Student: The target is single-stranded DNA-binding protein from Francisella sp. SYW-9: MSTLNRLTLIGRLGQDPEVKTTEKGLKIANFSIATNGGSKDNPTTTWHRLTVFDKSAEFVEQYYHKGDLVLVDGELENRAYNDKDGNKKYQLQIKVRRTQPLSSARSTNNSDNIPTMEDLNTVDDIAY

The starting design is a 74-residue minibinder: SPFSRFPARLQRLSLRDARRFIDEMERKVERARRAGGGVSPARIRRAERVLRQLREMPDERLRAFQAFLRAMAQ

This is the structural model for those sequences.
Amino acid sequence: MSTLNRLTLIGRLGQDPEVKTTEKGLKIANFSIATNGGSKDNPTTTWHRLTVFDKSAEFVEQYYHKGDLVLVDGELENRAYNDKDGNKKYQLQIKVRRTQPLSSARSTNNSDNIPTMEDLNTVDDIAY
Amino acid sequence: SPFSRFPARLQRLSLRDARRFIDEMERKVERARRAGGGVSPARIRRAERVLRQLREMPDERLRAFQAFLRAMAQ
């Protein structure tokens, strides 16, 4: 019987992606996105670490920038590493399977940014 | 849900039905433009721009936008 490990996030990049290439020539991009939660009186921000491979890494390297709104579909990993003292530690990250830009923080071109709620309300006001 | 009628319906539809719904809304906005009735030309142009933007989205991007709307509705 198969298990399921899948999640979808929509959030904004905190920094431009960091890209590296392994000894075998595999391109890897790392970035984080923020999602908002909590309550009106106690809002929270959750940061998610994302890892993207190969052609998707090339794509995000070229097109993703700090502040961009993106969709991510992937799976959760708890990656082991050794800290500076040699102790084994774990860090949650997401192995990205698919990602899609939604809005660019750098562009003023409307086609690069999804409609705002005010945009959608204007359609509603005119059509109904 | 904070949504008015248009985003409320759009987020629930299949991609194919969303395409048809966007076309229907374009026709409604065109009828409103032709009818006049005190509606600001600037607001009509804004509605037309929004609908054209949605129509021109590639399938993957429109699906992602629908997912965004569903997340906002919760």
């Amino acid at each position: 019987m198969s298990t399921l490990n899948r999640l979808t996030l929509i959030g904004r990049l905190g920094q431009d992606p960091e890209v590296k290439t392994t000894e075998k020539g595999l391109k890897i991009a790392n970035f984080s996105i923020a999602t908002n939660g909590g309550s009106k009186d106690n809002p929270t921000t959750t940061w998610h670490r994302l890892t993207v491979f190969d052609k998707s890494a090339e794509f995000v390297e070229q097109y993703y920038h700090k502040g961009d709104l993106v969709l991510v579909d992937g799976e959760l990993e708890n990656r082991a590493y050794n800290d500076k003292d040699g102790n084994k530690k774990y860090q949650l990250q997401i192995k990205v399977r698919r990602t899609q830009p939604l809005s660019s923080a750098r562009s003023t071109n409307n086609s690069d940014n999804i409609p705002t709620m005010e945009d959608l309300n204007t359609v509603d006001d005119i059509a109904y | 849900s904070p949504f008015s009628r248009f985003p409320a319906r759009l987020q629930r539809l299949s991609l194919r039905d969303a395409r048809r719904f966007i076309d229907e809304m374009e026709r409604k906005v065109e009828r409103a433009r032709r009818a006049g009735g005190g509606v600001s030309p600037a607001r009509i142009r804004r509605a037309e721009r929004v609908l054209r933007q949605l129509r021109e989205m590639p399938d993957e991007r429109l699906r992602a936008f629908q997912a965004f709307l569903r997340a906002m509705a919760q």

How does it sit?

Tutor: Every structure and outcome here is computed, with no measured affinities behind it. The binder's four helices gather around the target's largely helical tail, from Asn110 to Tyr128, and the fourth also reaches the target's strands. Residues numbered 100 or above are always the target's, and mutations are always in the binder.

Student: Arg5 touches Asp124 and Tyr128, Pro7 meets Leu120, and Arg61 hydrogen-bonds to the target's backbone. Suppose we put glutamate in place of Arg5, glutamine in place of Pro7 and threonine in place of Arg61. What happens?

Tutor: Predicted binding weakens greatly, and no reliable pose emerges. Glutamate may be repelled by the acidic tail, but this mutant cannot separate the three effects.

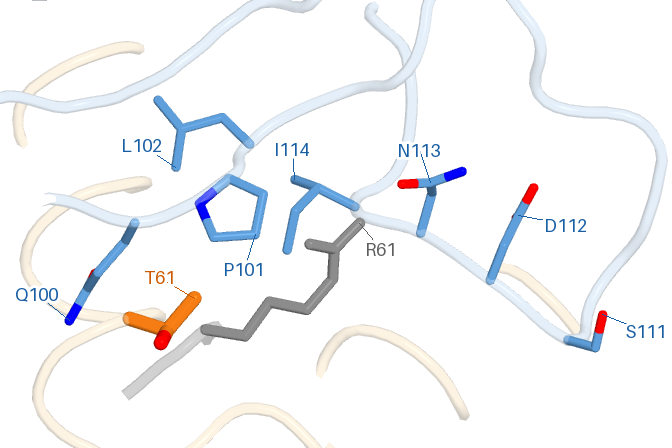
Threonine in place of Arg61 near target Pro101, Leu102 and Asp112, with the old side chain gray, the new orange and the target's residues blue. Each close-up shows one of several predicted models, with close polar atoms joined by dashes; the description keeps to bonds found in a majority of the models.

Student: Gln53 lies against Pro115 and hydrogen-bonds to the backbone of Asn110 and Asn113. Does alanine in place of Gln53 make a weaker binder?

Tutor: Yes, weaker in the prediction. Alanine keeps no lasting contact, presumably because its methyl group is short and cannot hydrogen-bond.

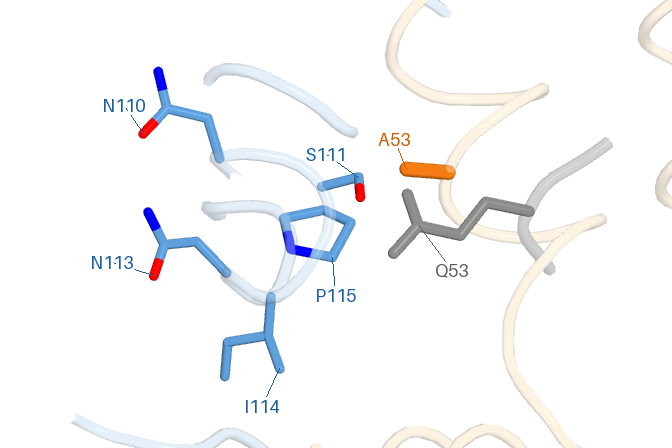
Alanine in place of Gln53, near target Asn110, Asn113 and Pro115.

Student: Phe6 contacts Leu120, Val123 and Asp124, while Phe65 contacts Ile114, Pro115 and Leu120. Would tyrosine in place of both Phe6 and Gln53, with alanine in place of Phe65, be a gain or a loss?

Tutor: A large predicted loss, leaving the binder's placement uncertain. Removing Phe65's ring may leave a hydrophobic gap, though either tyrosine could share the blame.

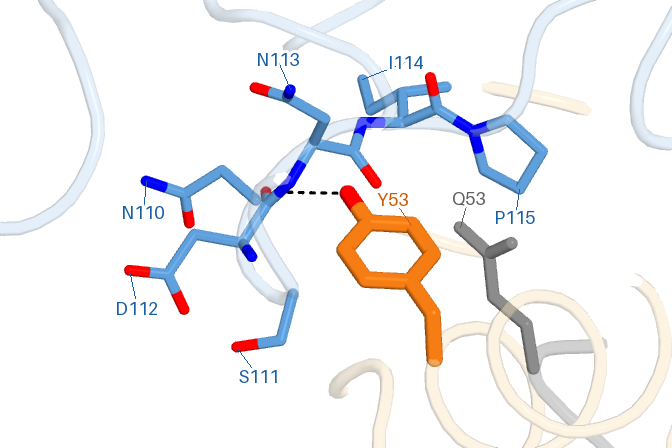
Tyrosine in place of Gln53, near target Asn110, Asn113 and Pro115.

Student: Arg9 has no steady target contact, and Phe21 only grazes Tyr128. With glutamine in place of Arg5, phenylalanine in place of Arg9 and methionine in place of Phe21, is the mutant stronger or weaker than the best design so far?

Tutor: Weaker, as modelled. Gln5 only brushes Asp124, Phe9 stays off the target, and Met21 still grazes Tyr128. Losing Arg5's contacts may matter, but others shift too, with Phe3 leaving Met117.

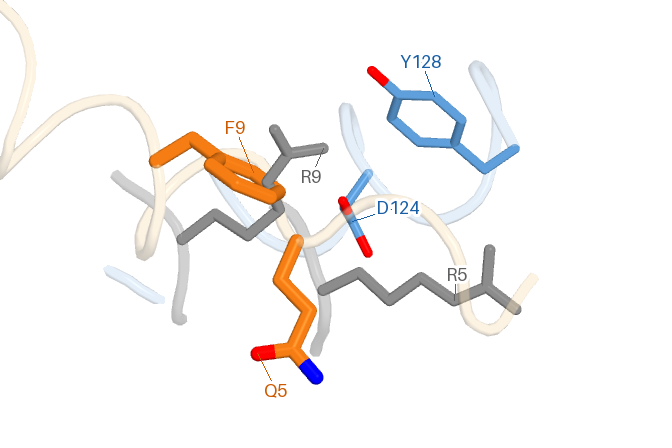
Glutamine in place of Arg5 and phenylalanine in place of Arg9, with target Asp124 and Tyr128.

Student: Arg61 bonds to the backbone of Pro101, Leu102 and Asp112. Would threonine in place of Arg61, alone, give me a better binder?

Tutor: No, a worse one is predicted. Thr61 hydrogen-bonds to Gln100 instead, and seems too short to bridge the target's strand and tail.

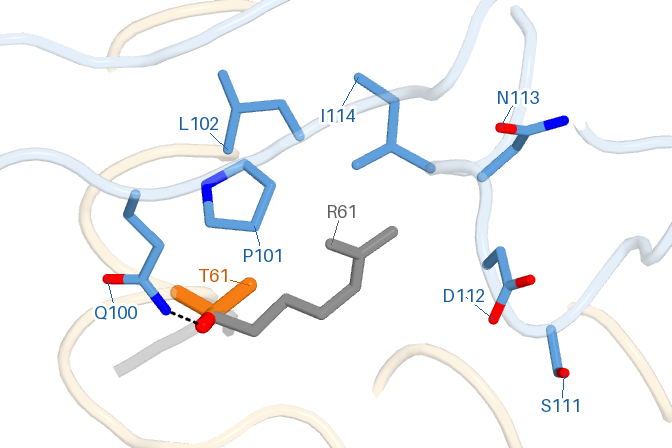
Threonine in place of Arg61, near target Gln100, Leu102 and Asp112.

Student: Phe3, in the opening loop, rests on Met117. Suppose we introduce glutamate in place of Phe3?

Tutor: Binding is expected to weaken sharply, with no dependable pose. A carboxylate probably suits neither the nonpolar methionine nor the acidic helix carrying it.

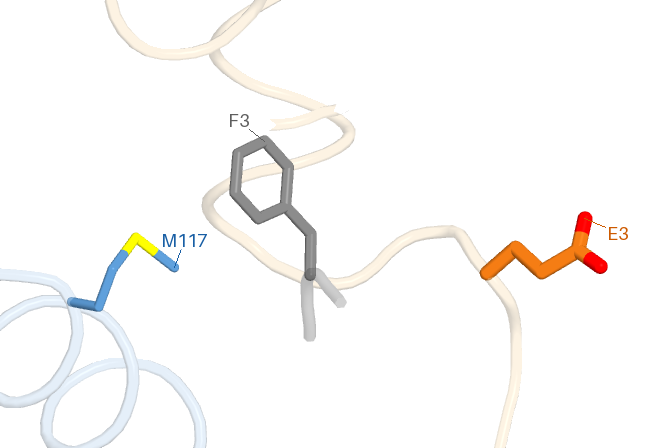
Glutamate in place of Phe3, overlaid on the earlier design's pose beside target Met117.

Student: Met57, in a loop, skims Ile114 and Pro115. Does arginine in place of Met57 weaken binding?

Tutor: Yes, the prediction is weaker. Arg57 bonds to the backbone of Ser111 and Asn113, but Gln53 loses Pro115 and Arg61 loses its bond to Pro101. The new bonds may not repay the disturbance to its neighbours.

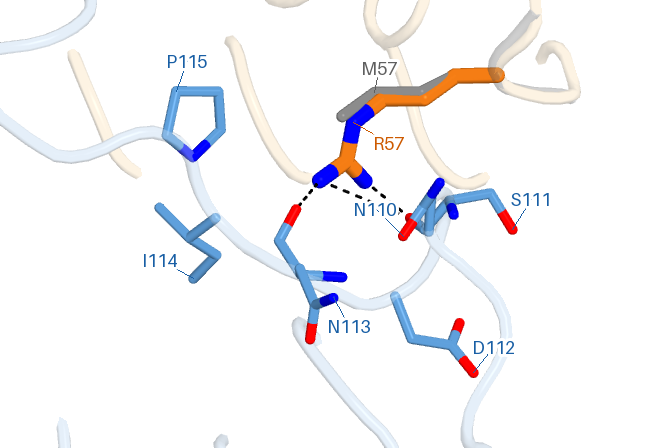
Arginine in place of Met57 near target Ser111 and Asn113, with the old binder overlaid on the new pose.

Student: Back in the third helix, where glutamine bonds to Asn110 and Asn113, would phenylalanine in place of Gln53 be a gain or a loss?

Tutor: A large computed loss, without a trustworthy pose. Like alanine, the ring cannot make those bonds, and its bulk may also crowd the site.

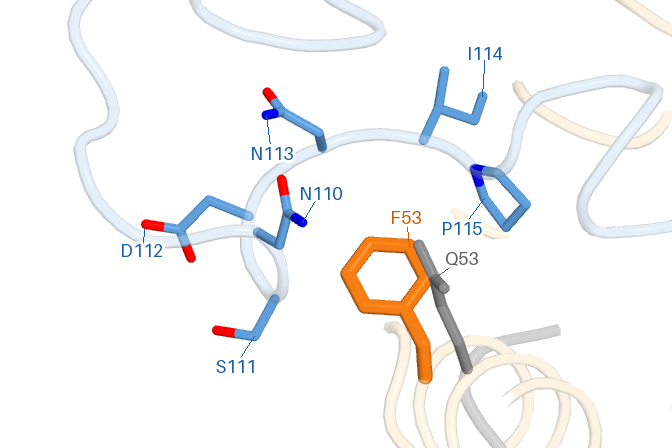
Phenylalanine in place of Gln53, near target Asn110, Asn113 and Pro115.

Student: Lys28 meets Ala127, Ala32 grazes Ile126, and Arg49 brushes Asn110 and Asp119. Is a mutant with glutamate in place of Lys28, methionine in place of Ala32 and serine in place of Arg49 stronger or weaker?

Tutor: Weaker, by prediction. Glu28 keeps Ala127, Met32 settles against Ile126, and Ser49 has no steady partner. These contacts explain little, though a more negative binder may suit the acidic tail less well.

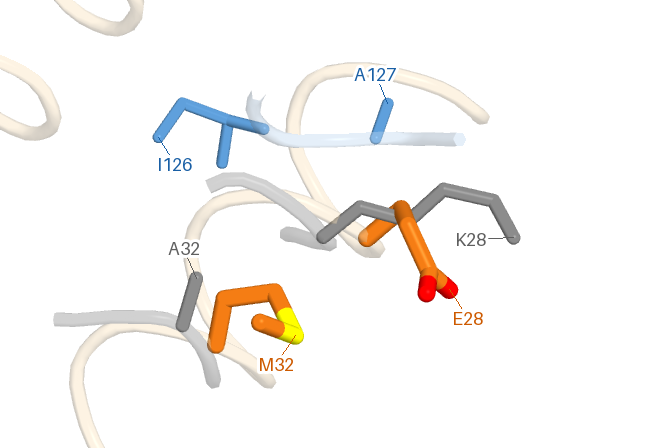
Glutamate in place of Lys28 and methionine in place of Ala32, near target Ile126 and Ala127.

Student: Ser4, in the opening loop, hydrogen-bonds to Asn121 and touches Asp124. Would ordering phenylalanine in place of Ser4 give me a better binder?

Tutor: Yes, a better one is predicted, and it becomes the best design so far. Phe4 gives up the hydrogen bond but lies across both residues, so its broader surface probably more than compensates.

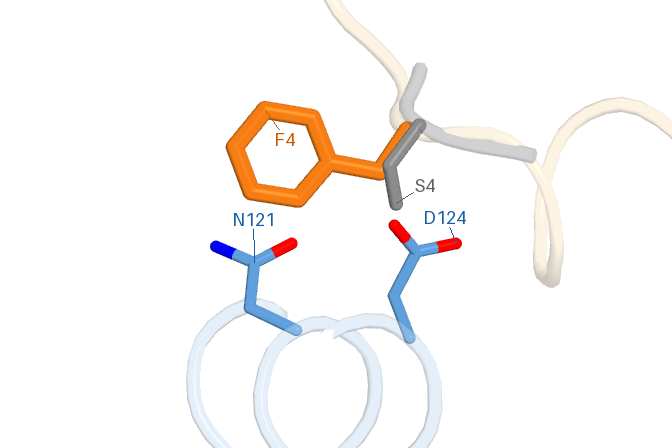
Phenylalanine in place of Ser4, near target Asn121 and Asp124.

Student: Phe68, in the fourth helix, now contacts the target's Ile10, Leu69, Leu102 and Ile114. Suppose we add tyrosine in place of Phe68?

Tutor: Predicted binding improves, so Tyr68 is carried forward with Phe4. It keeps those partners except Leu102. No new hydrogen bond appears, and the contacts leave the gain unexplained.

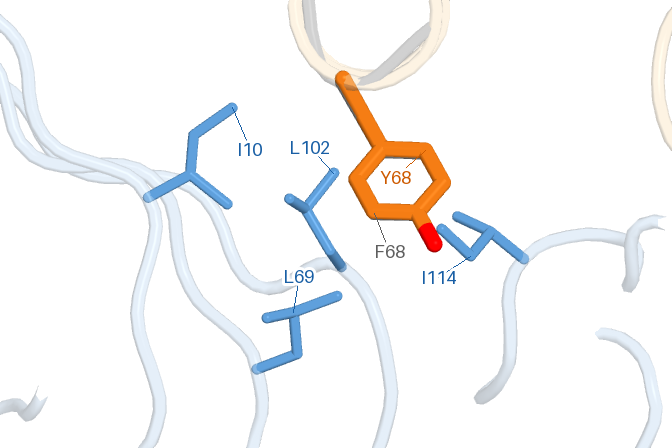
Tyrosine in place of Phe68, near target Ile10, Leu69, Leu102 and Ile114.

Student: Phe3 sits on Met117, Ala32 hardly reaches Ile126, and Leu51 meets Val123. Do leucine in place of Phe3, arginine in place of Ala32 and phenylalanine in place of Leu51 make a weaker binder?

Tutor: Stronger, in fact, as modelled, and all three are kept. Leu3 and Phe51 retain their nonpolar partners, while Arg32 lies against Ile126 and bonds to its backbone. That bond may help secure the end of the target's helix, but no single mutation can take the credit.

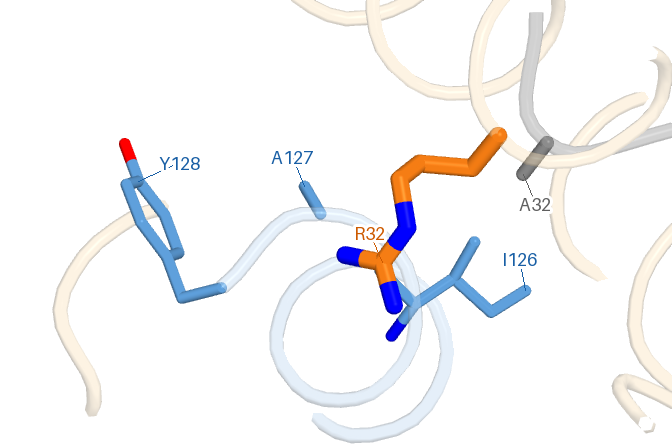
Arginine in place of Ala32, near target Ile126, Ala127 and Tyr128.

Student: Phe4 covers Asn121 and Asp124, Glu24 has no regular target partner, and Gln53 retains its backbone bonds. With glutamate in place of Phe4, serine in place of Glu24 and threonine in place of Gln53, is binding stronger or weaker?

Tutor: It is predicted to be weaker. Neither Glu4 nor Ser24 holds the target, and Thr53 keeps only Pro115. The lost ring and lost hydrogen bonds are both plausible causes.

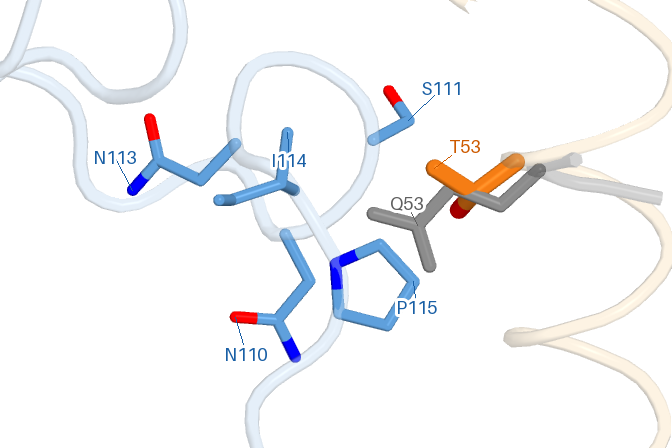
Threonine in place of Gln53, near target Asn110, Asn113 and Pro115.

Student: Gln11, in the first helix, makes no lasting target contact. Would alanine in place of Gln11 give me a better binder?

Tutor: No, a roughly equivalent one is expected, so Gln11 stays. Alanine also sits outside the interface, which probably explains why little changes.

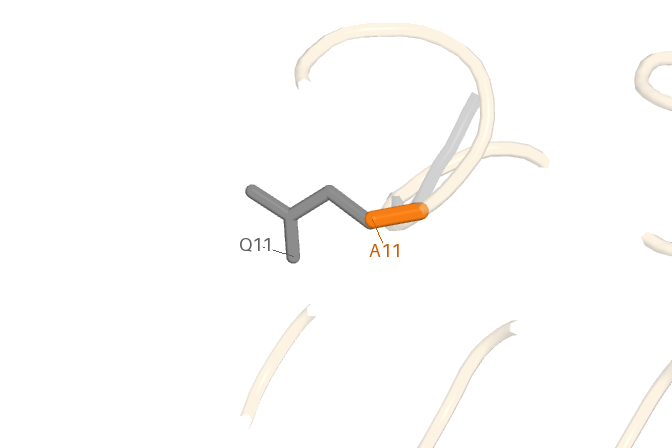
Alanine in place of Gln11, with no target residue near enough to draw.

Student: Arg61 now bonds to the backbone of Leu102 and Asn113. What would happen with isoleucine in place of Arg61?

Tutor: Computed binding falls steeply. Ile61 touches Gln100 and Leu102 without those bonds, and Tyr68 loses Ile114. As with threonine, a short branched side chain apparently cannot link strand to tail.

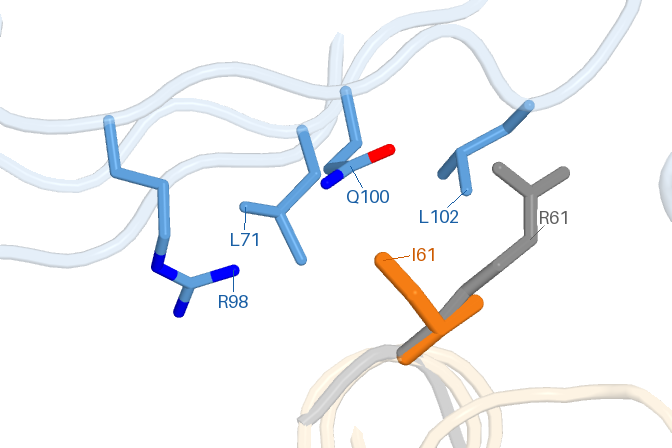
Isoleucine in place of Arg61 near target Gln100 and Leu102, with the old binder overlaid on the new pose.

Student: Arg32, in the second helix, touches and hydrogen-bonds to Ile126. Does tryptophan in place of Arg32 weaken the binder?

Tutor: Yes, according to the prediction. Trp32 contacts Ile126 and Ala127 but lacks the bond, while the binder's Val29 and Ile44 lose Ile126. The ring may displace useful packing as well as removing a positive charge.

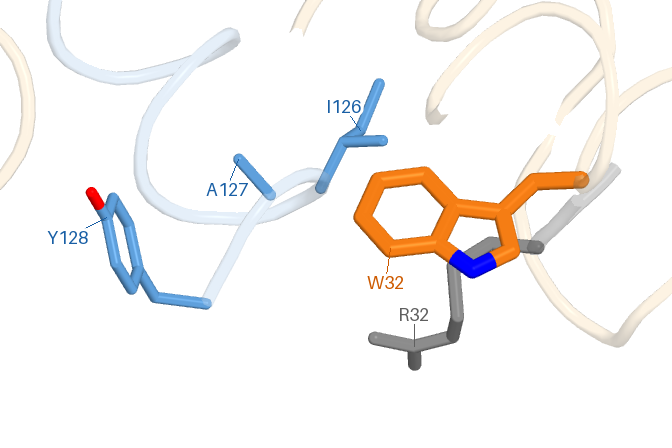
Tryptophan in place of Arg32, near target Ile126, Ala127 and Tyr128.

Student: Which design is best overall?

Tutor: The one carrying Leu3, Phe4, Arg32, Phe51 and Tyr68, with a confidently modelled interface and far better predicted binding than the start: SPLFRFPARLQRLSLRDARRFIDEMERKVERRRRAGGGVSPARIRRAERVFRQLREMPDERLRAFQAYLRAMAQ

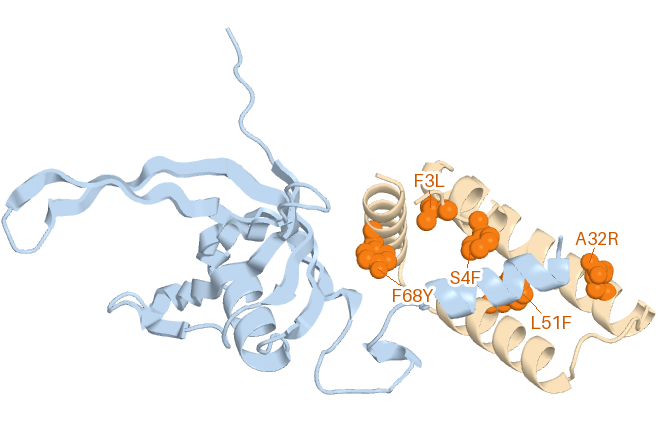
The final complex, with the target pale blue, the binder pale orange and side chains that differ from the start as orange spheres.

Student: So what does this target want from a binder?

Tutor: The predictions favor polar side chains long enough to reach its backbone: Gln53, Arg61 and Arg32. They also favor a nonpolar residue at binder position 3 against Met117, phenylalanine at 4 over Asn121 and Asp124, and tyrosine at 68 against the target's Ile10, Leu69 and Ile114. Phe6, Phe51 and Phe65 cover the tail's hydrophobic face, while Arg43 and Arg46 form salt bridges with its acids, though none of these is tested alone. The predictions disfavor adding negative charge near the tail, trading backbone bonds for short or bulky nonpolar side chains, and making new contacts at the expense of existing ones.